# Mutating a minibinder against single-stranded DNA-binding protein

Our target is a single-stranded DNA-binding protein from the Terrabacteria group.

Target sequence: MANVAKITLVGNVGRDLETRYTPQGTLAVNFSLAVNNRRRDASGNQVESTNWYRVNAFGRVAETMVNLSERGFLAKGKQVFVEGRFEAREYQSQDGQTRTSLDVTVGDFSGFQLLGQRGDDGGSGGSGGNYGNDREQQPENRQGDEMDDVPF

Starting binder: GGLSPEELEELFEEEAFELFVREKSRMRDRWPERVGRGEVPDDEPTEEEWDEFLRRFAEKYAELERRYRQ

The structures and binding effects we discuss are all model predictions, so experiments might show something different.

## 1. E13Q and P45V

Consider E13Q with P45V, which is predicted to worsen binding greatly. In the parent, our best design so far, Glu13 on helix 1 forms a salt bridge with target Arg60, and loop residue Pro45 grazes target Arg54. The mutant cannot be placed reliably. Lost charge or a looser loop could be responsible, and we keep neither mutation.

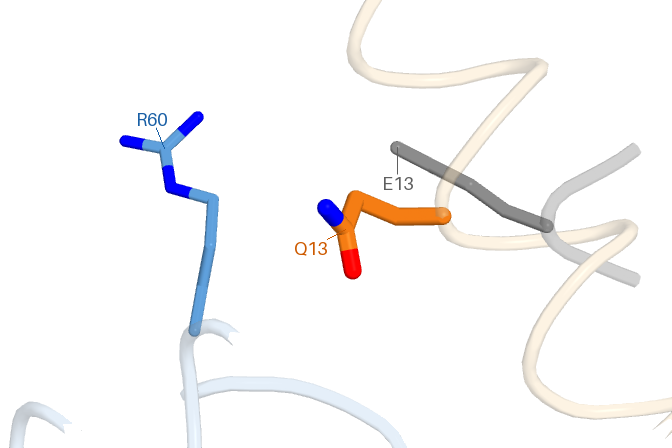
E13Q beside target Arg60, with the old side chain gray, the new one orange and the target's residues blue. In every panel, a dashed line is a polar contact in that particular model; only those that persist from model to model count as bonds in the text.

## 2. W50T and A58H

For W50T with A58H, the predicted outcome is a large loss of affinity. On the parent's helix 2, Trp50 lies against target Arg20, Asn30 and Arg54, and Ala58 against target Thr22. The mutant's pose is uncertain. Threonine may cover too little surface, or histidine may crowd its neighbours; we cannot separate the two, and both are dropped.

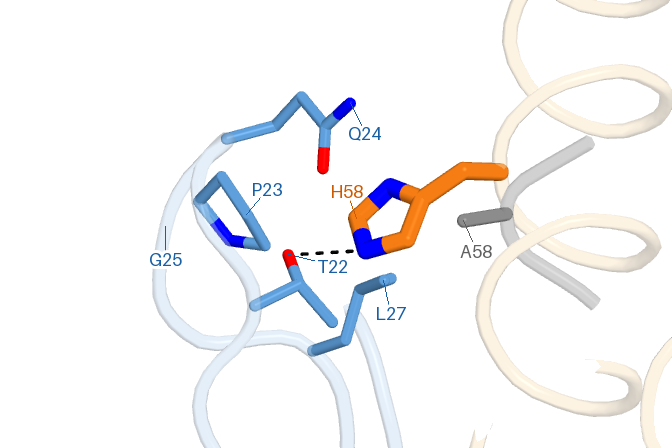
A58H near target Thr22, Pro23 and Gln24.

## 3. F20Q

With F20Q, affinity is expected to fall steeply. The parent's Phe20, on helix 1, rests against target Asn56, Phe58 and Thr105, while the mutant has no dependable pose. A flexible, polar glutamine is probably a poor substitute for a ring on this partly hydrophobic patch. Phe20 stays.

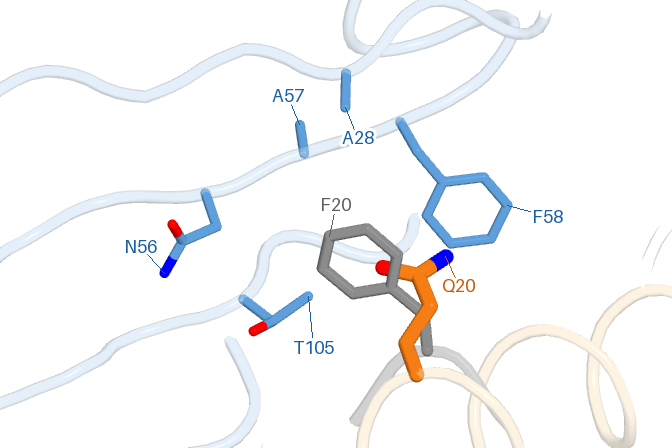
F20Q laid onto the parent's pose, near target Asn56, Phe58 and Thr105.

## 4. V21L and Y61L

We change the binder by V21L and Y61L, and what follows is weaker predicted binding. The parent's Val21 fits against target Arg85 and Thr105, while its Tyr61 skims target Thr26 and Phe58. The new contacts are uncertain. Leucine may be too bulky at position 21, but either mutation could be responsible, and neither goes forward.

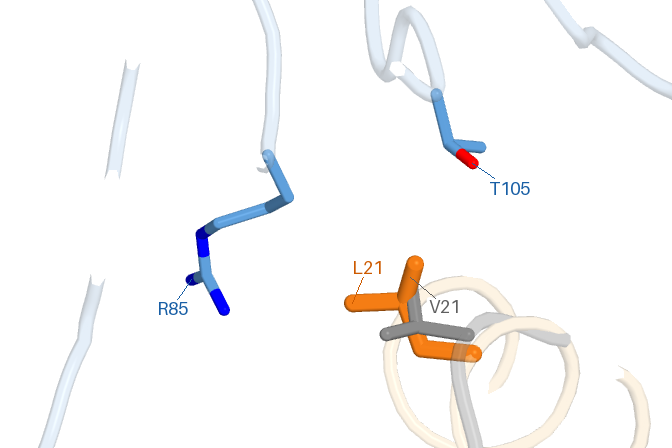
V21L beside target Arg85 and Thr105.

## 5. D29W

Consider D29W, which leaves predicted binding about where it was. Asp29 on helix 1 pairs with target Arg89, whereas tryptophan finds no lasting partner. Binder Phe20 also loses its packing against target Asn56, and binder Ser25 its backbone hydrogen bond to target Arg89. These contacts seem dispensable here, but with nothing gained we keep the parent.

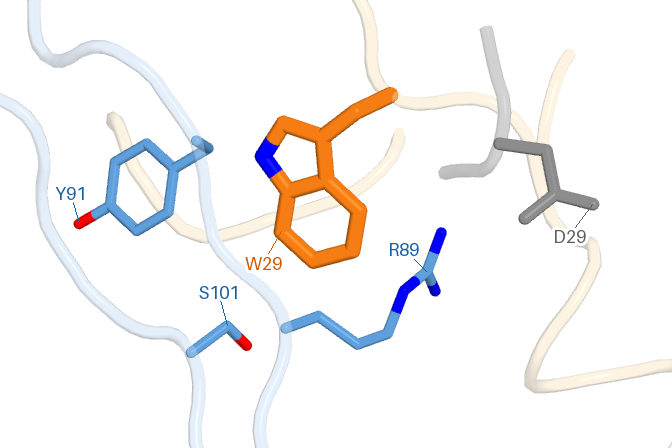
D29W near target Arg89, Tyr91 and Ser101, with the parent laid onto the mutant's pose.

## 6. E13D

For E13D, the prediction is a loss of affinity. The parent's Glu13 reaches target Arg60, but we cannot say where the mutant sits. Aspartate keeps the charge and is one carbon shorter, so reach may matter, as may its weaker tendency to form a helix. We retain glutamate.

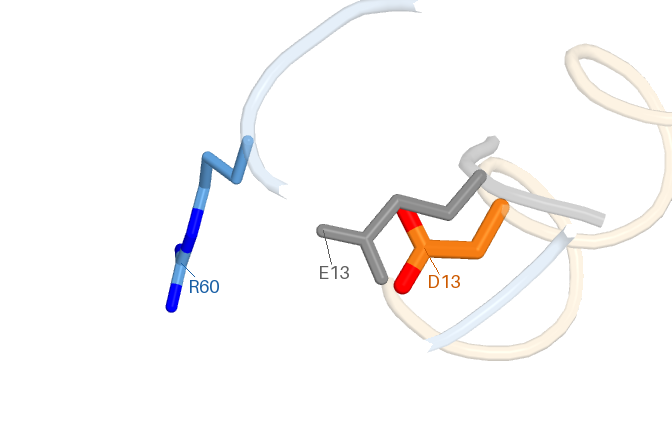
E13D beside target Arg60.

## 7. V35A

If we make V35A, affinity is expected to decrease. Val35, on helix 1, has no persistent contact with the target in the parent, and the mutant's placement is unreliable. The contacts therefore don't explain this result. Valine stays.

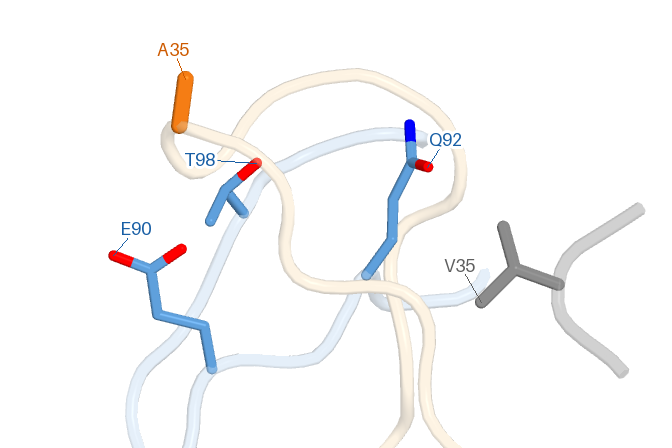
V35A laid onto the parent's pose, with target Glu90, Gln92 and Thr98.

## 8. F17Y

Now the binder takes F17Y, and modelled binding is badly impaired. Phe17, on helix 1, nestles against target Arg85, Thr105 and Gly107. Tyrosine adds only a hydroxyl, yet no trustworthy pose emerges. Perhaps accommodating that polar group is costly in this particular parent, which we keep.

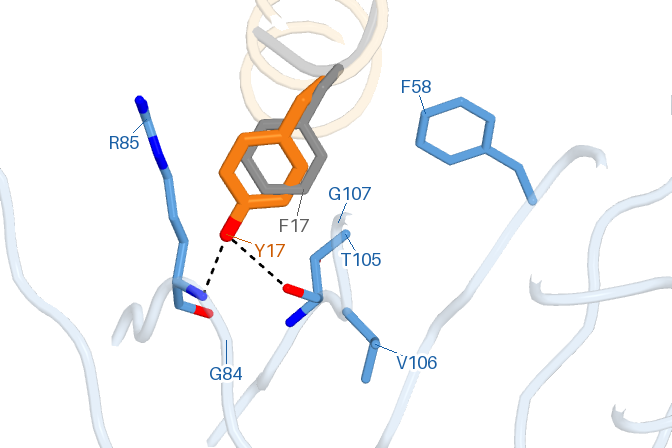
F17Y among target Arg85, Thr105 and Gly107.

## 9. R28M

Consider R28M, which is predicted to improve binding. Arg28, on helix 1, only brushes target Arg89, whereas methionine packs against it. Binder Leu54 also gains contact with target Thr22. Plausibly we have removed a repulsion between positive charges and supplied a nonpolar partner for the arginine's hydrocarbon stem. This mutant becomes the parent.

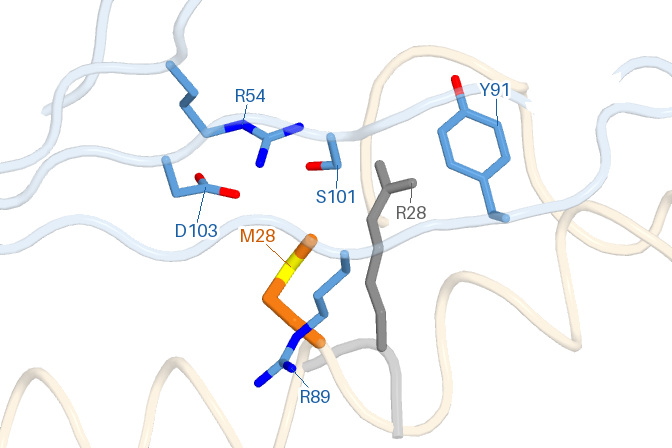
R28M near target Arg54, Arg89 and Tyr91.

## 10. F20T

For F20T, the computed outcome is a large loss of affinity. In this parent, Phe20 lies on target Phe58 and Thr105; with threonine, the binder has no convincing placement. A short, branched, polar side chain probably cannot fill the space the ring leaves. Phenylalanine remains.

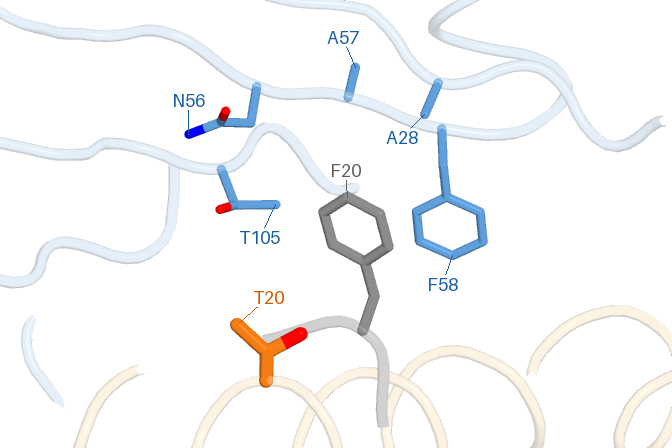
F20T laid onto the parent's pose, near target Phe58 and Thr105.

## 11. A58G

With A58G, affinity is expected to increase. The parent's Ala58 sits against target Thr22, while glycine only grazes target Thr22 and Gln24. Binder Lys24 also stops packing against target Asn56. Lighter contact hardly explains a gain, though helix 2 may settle better with less bulk here. We carry Gly58 forward alongside Met28.

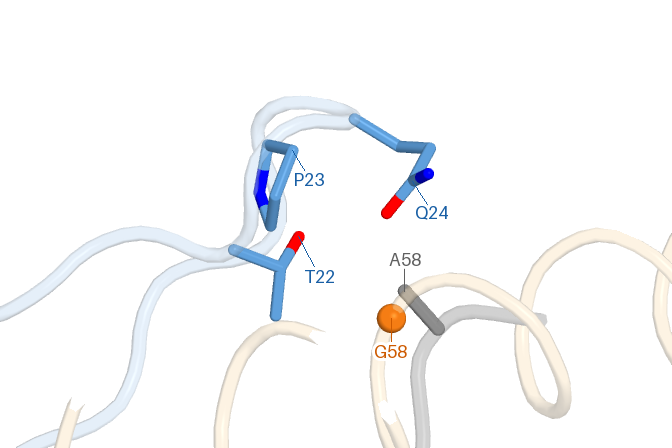
A58G beside target Thr22, Pro23 and Gln24.

## 12. P32H and E65R

We change the binder by P32H and E65R, and what follows is a large predicted enhancement. Pro32, on helix 1, has no steady partner, but histidine lies against target Arg89 and Tyr91. Position 65, on helix 2, makes no lasting contact before or after. In the binder's loop, Asp42 gains a hydrogen bond to target Tyr91, and Glu44 packs against target Arg15. Binder Trp31 leaves target Tyr91, and binder Lys24 is no longer near the like charge of target Arg54.

Removing a helical proline and adding a ring is a tempting explanation, but neither mutation is tested alone. Both join the parent.

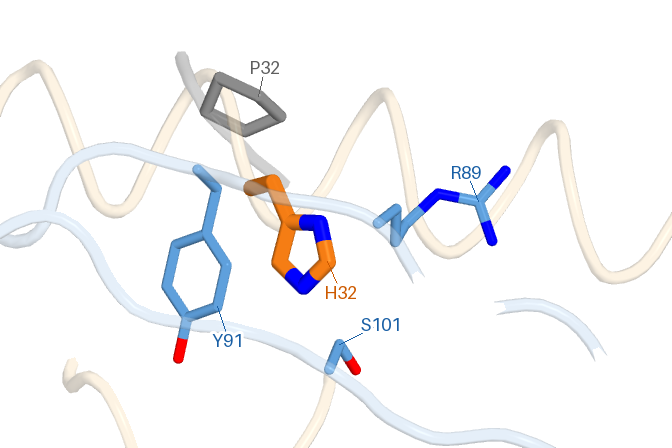
P32H near target Arg89, Tyr91 and Ser101.

## 13. F17Y and V21K

Consider F17Y with V21K, which worsens predicted binding. This time binder Tyr17 preserves the ring's packing and adds hydrogen bonds to the backbone of target Arg85 and Thr105. Binder Lys21 gives up valine's contacts with those residues and hardly reaches target Glu87, while binder Glu14 gains a salt bridge to target Arg85. The new polar contacts apparently fail to repay lost packing or the cost of taking a hydroxyl out of water. We keep neither mutation.

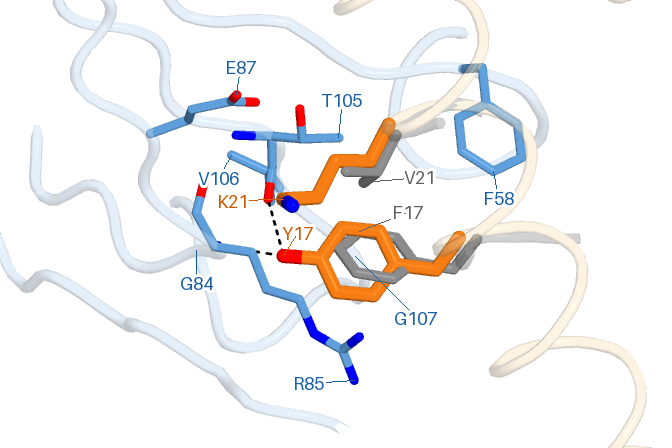
F17Y and V21K near target Arg85, Glu87 and Thr105.

## 14. E18P and D42N

For E18P with D42N, the predicted outcome is lower affinity. Binder position 18 loses its salt bridge to target Arg85. In the loop, Asn42 still holds target Tyr91 but lacks aspartate's bridge to target Arg99. Although binder Glu13 regains its bridge to target Arg60, the lost charges, or proline's disruption of helix 1, may outweigh that. The parent stands.

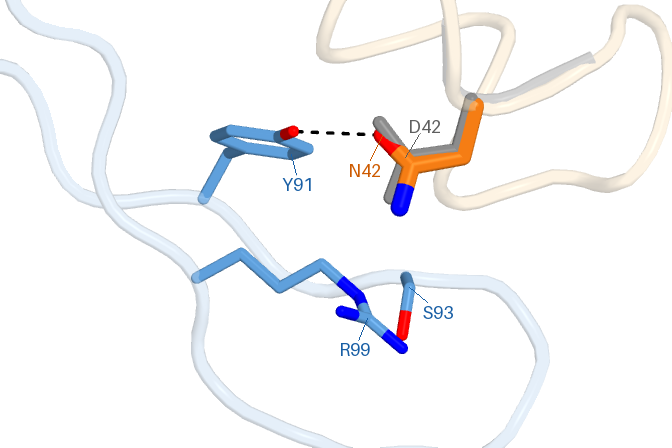
D42N beside target Tyr91, Ser93 and Arg99.

## 15. K24Y and D42E

If we make K24Y and D42E, affinity is expected to stay roughly put. Lys24, on helix 1, hydrogen-bonds to target Asn56; tyrosine bonds to and packs against both target Asn56 and Asp103. Binder Glu42 keeps aspartate's partners and adds target Ser93. So extra contacts need not improve a design, though opposing effects could be cancelling. We leave both mutations behind.

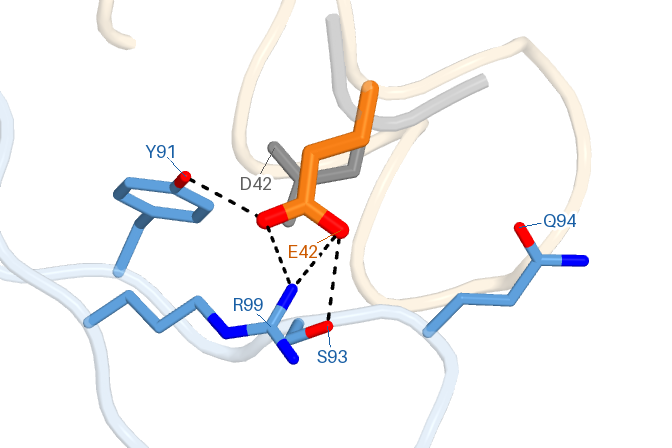
D42E beside target Tyr91, Ser93 and Arg99.

## 16. F20L

Now the binder takes F20L, and modelled binding is impaired. Leucine keeps target Phe58 and Thr105 but misses Asn56. Binder Lys24 and Phe53 gain packing, while binder Ala16, Phe57 and Tyr61 lose it against target Phe58, Thr22 and Thr26, respectively. Hydrophobicity alone seems insufficient, so the ring's size and flatness probably matter. We keep Phe20.

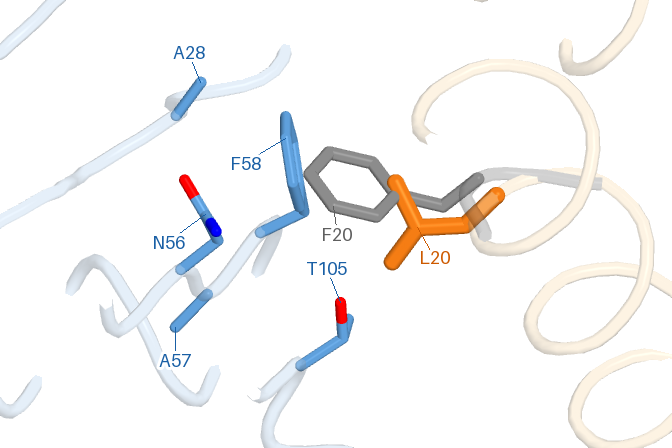
F20L near target Asn56, Phe58 and Thr105.

## 17. R55E

Consider R55E, which leaves predicted binding essentially alone. Either side chain, on helix 2, only skims target Pro23, which may be why reversing the charge matters so little. Binder Met28 loses its packing against target Arg89 without evident cost. The parent is unchanged.

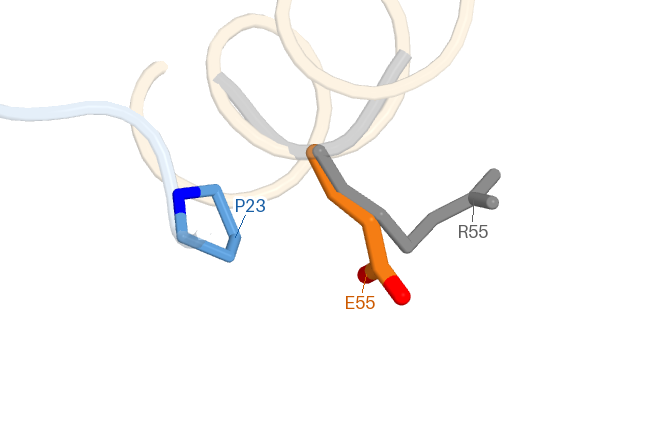
R55E beside target Pro23.

## 18. E18D

For E18D, the prediction is no real change in affinity. Aspartate preserves the salt bridge to target Arg85, and binder His32 gains a hydrogen bond to target Ser101. Either acid appears to serve at this position, and we stay with glutamate.

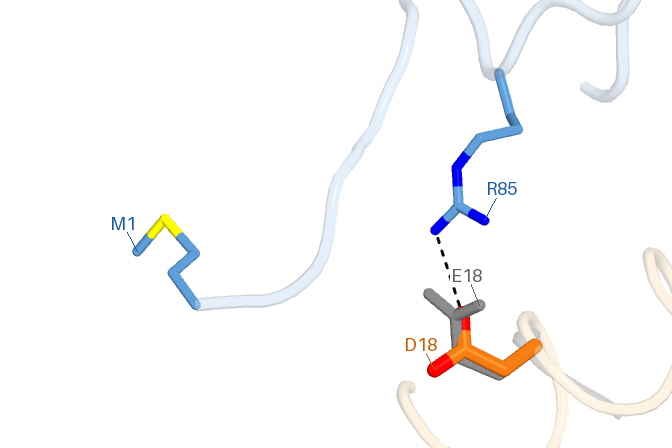
E18D with target Met1 and Arg85.

## 19. Y61M

With Y61M, affinity is expected to hold about steady. The parent's Tyr61, on helix 2, now rests on target Thr26 and Phe58, which methionine touches only lightly. That packing seems to contribute little, and we keep the parent.

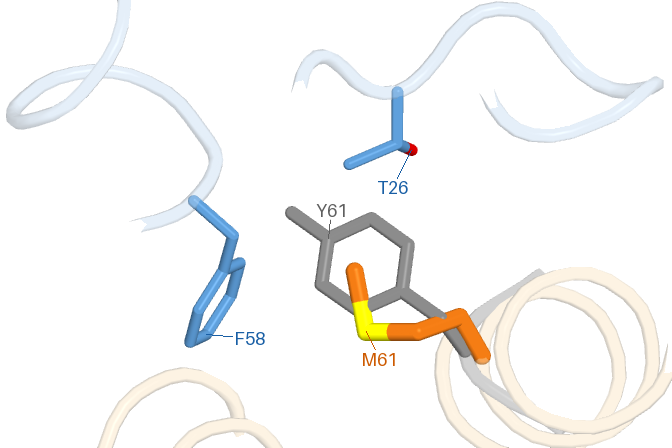
Y61M near target Thr26 and Phe58.

## What this target wants from a binder

Our best design carries R28M, P32H, A58G and E65R. It is predicted to bind far better than the start, with a confidently modelled interface.

Final binder: GGLSPEELEELFEEEAFELFVREKSRMMDRWHERVGRGEVPDDEPTEEEWDEFLRRFGEKYAELRRRYRQ

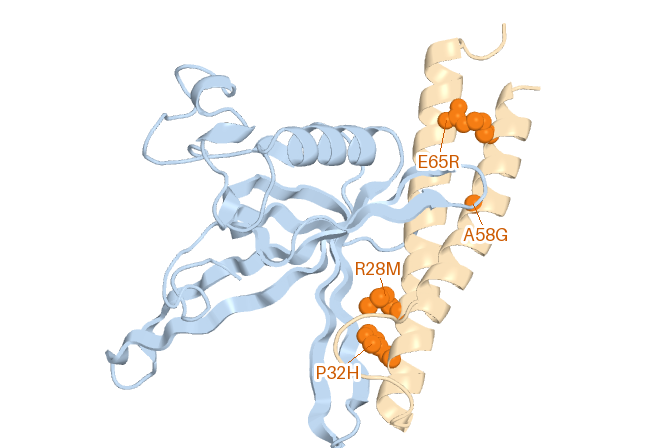
The final complex, with the target pale blue, the binder pale orange and side chains that differ from the start as orange spheres.

The predictions favor a hydrophobic face on helix 1, laid across the target's strands. Binder Phe20, against target Asn56, Phe58 and Thr105, is our clearest case: polar replacements do far worse, and even leucine falls short. Beside it, binder Phe17 and Val21 cover target Arg85 and Thr105. Tyrosine is best avoided at 17, while the evidence for Val21, as for Trp50 on helix 2, comes only from paired mutations.

Around target Arg89 and Tyr91, the predictions favor methionine over arginine at binder position 28, and histidine at 32, tested only together with Arg65. Binder Val35, which ends up against target Tyr91 and Ser93, is worth keeping, and glycine suits position 58, beside target Thr22.

Binder Glu18, Asp29, Asp42 and Glu44 complement the target's arginines, although Asp29 looks replaceable. What we should avoid, by these predictions, is shrinking the central aromatic rings or making them polar, and probably also placing positive charge beside the target's arginines or proline within helix 1.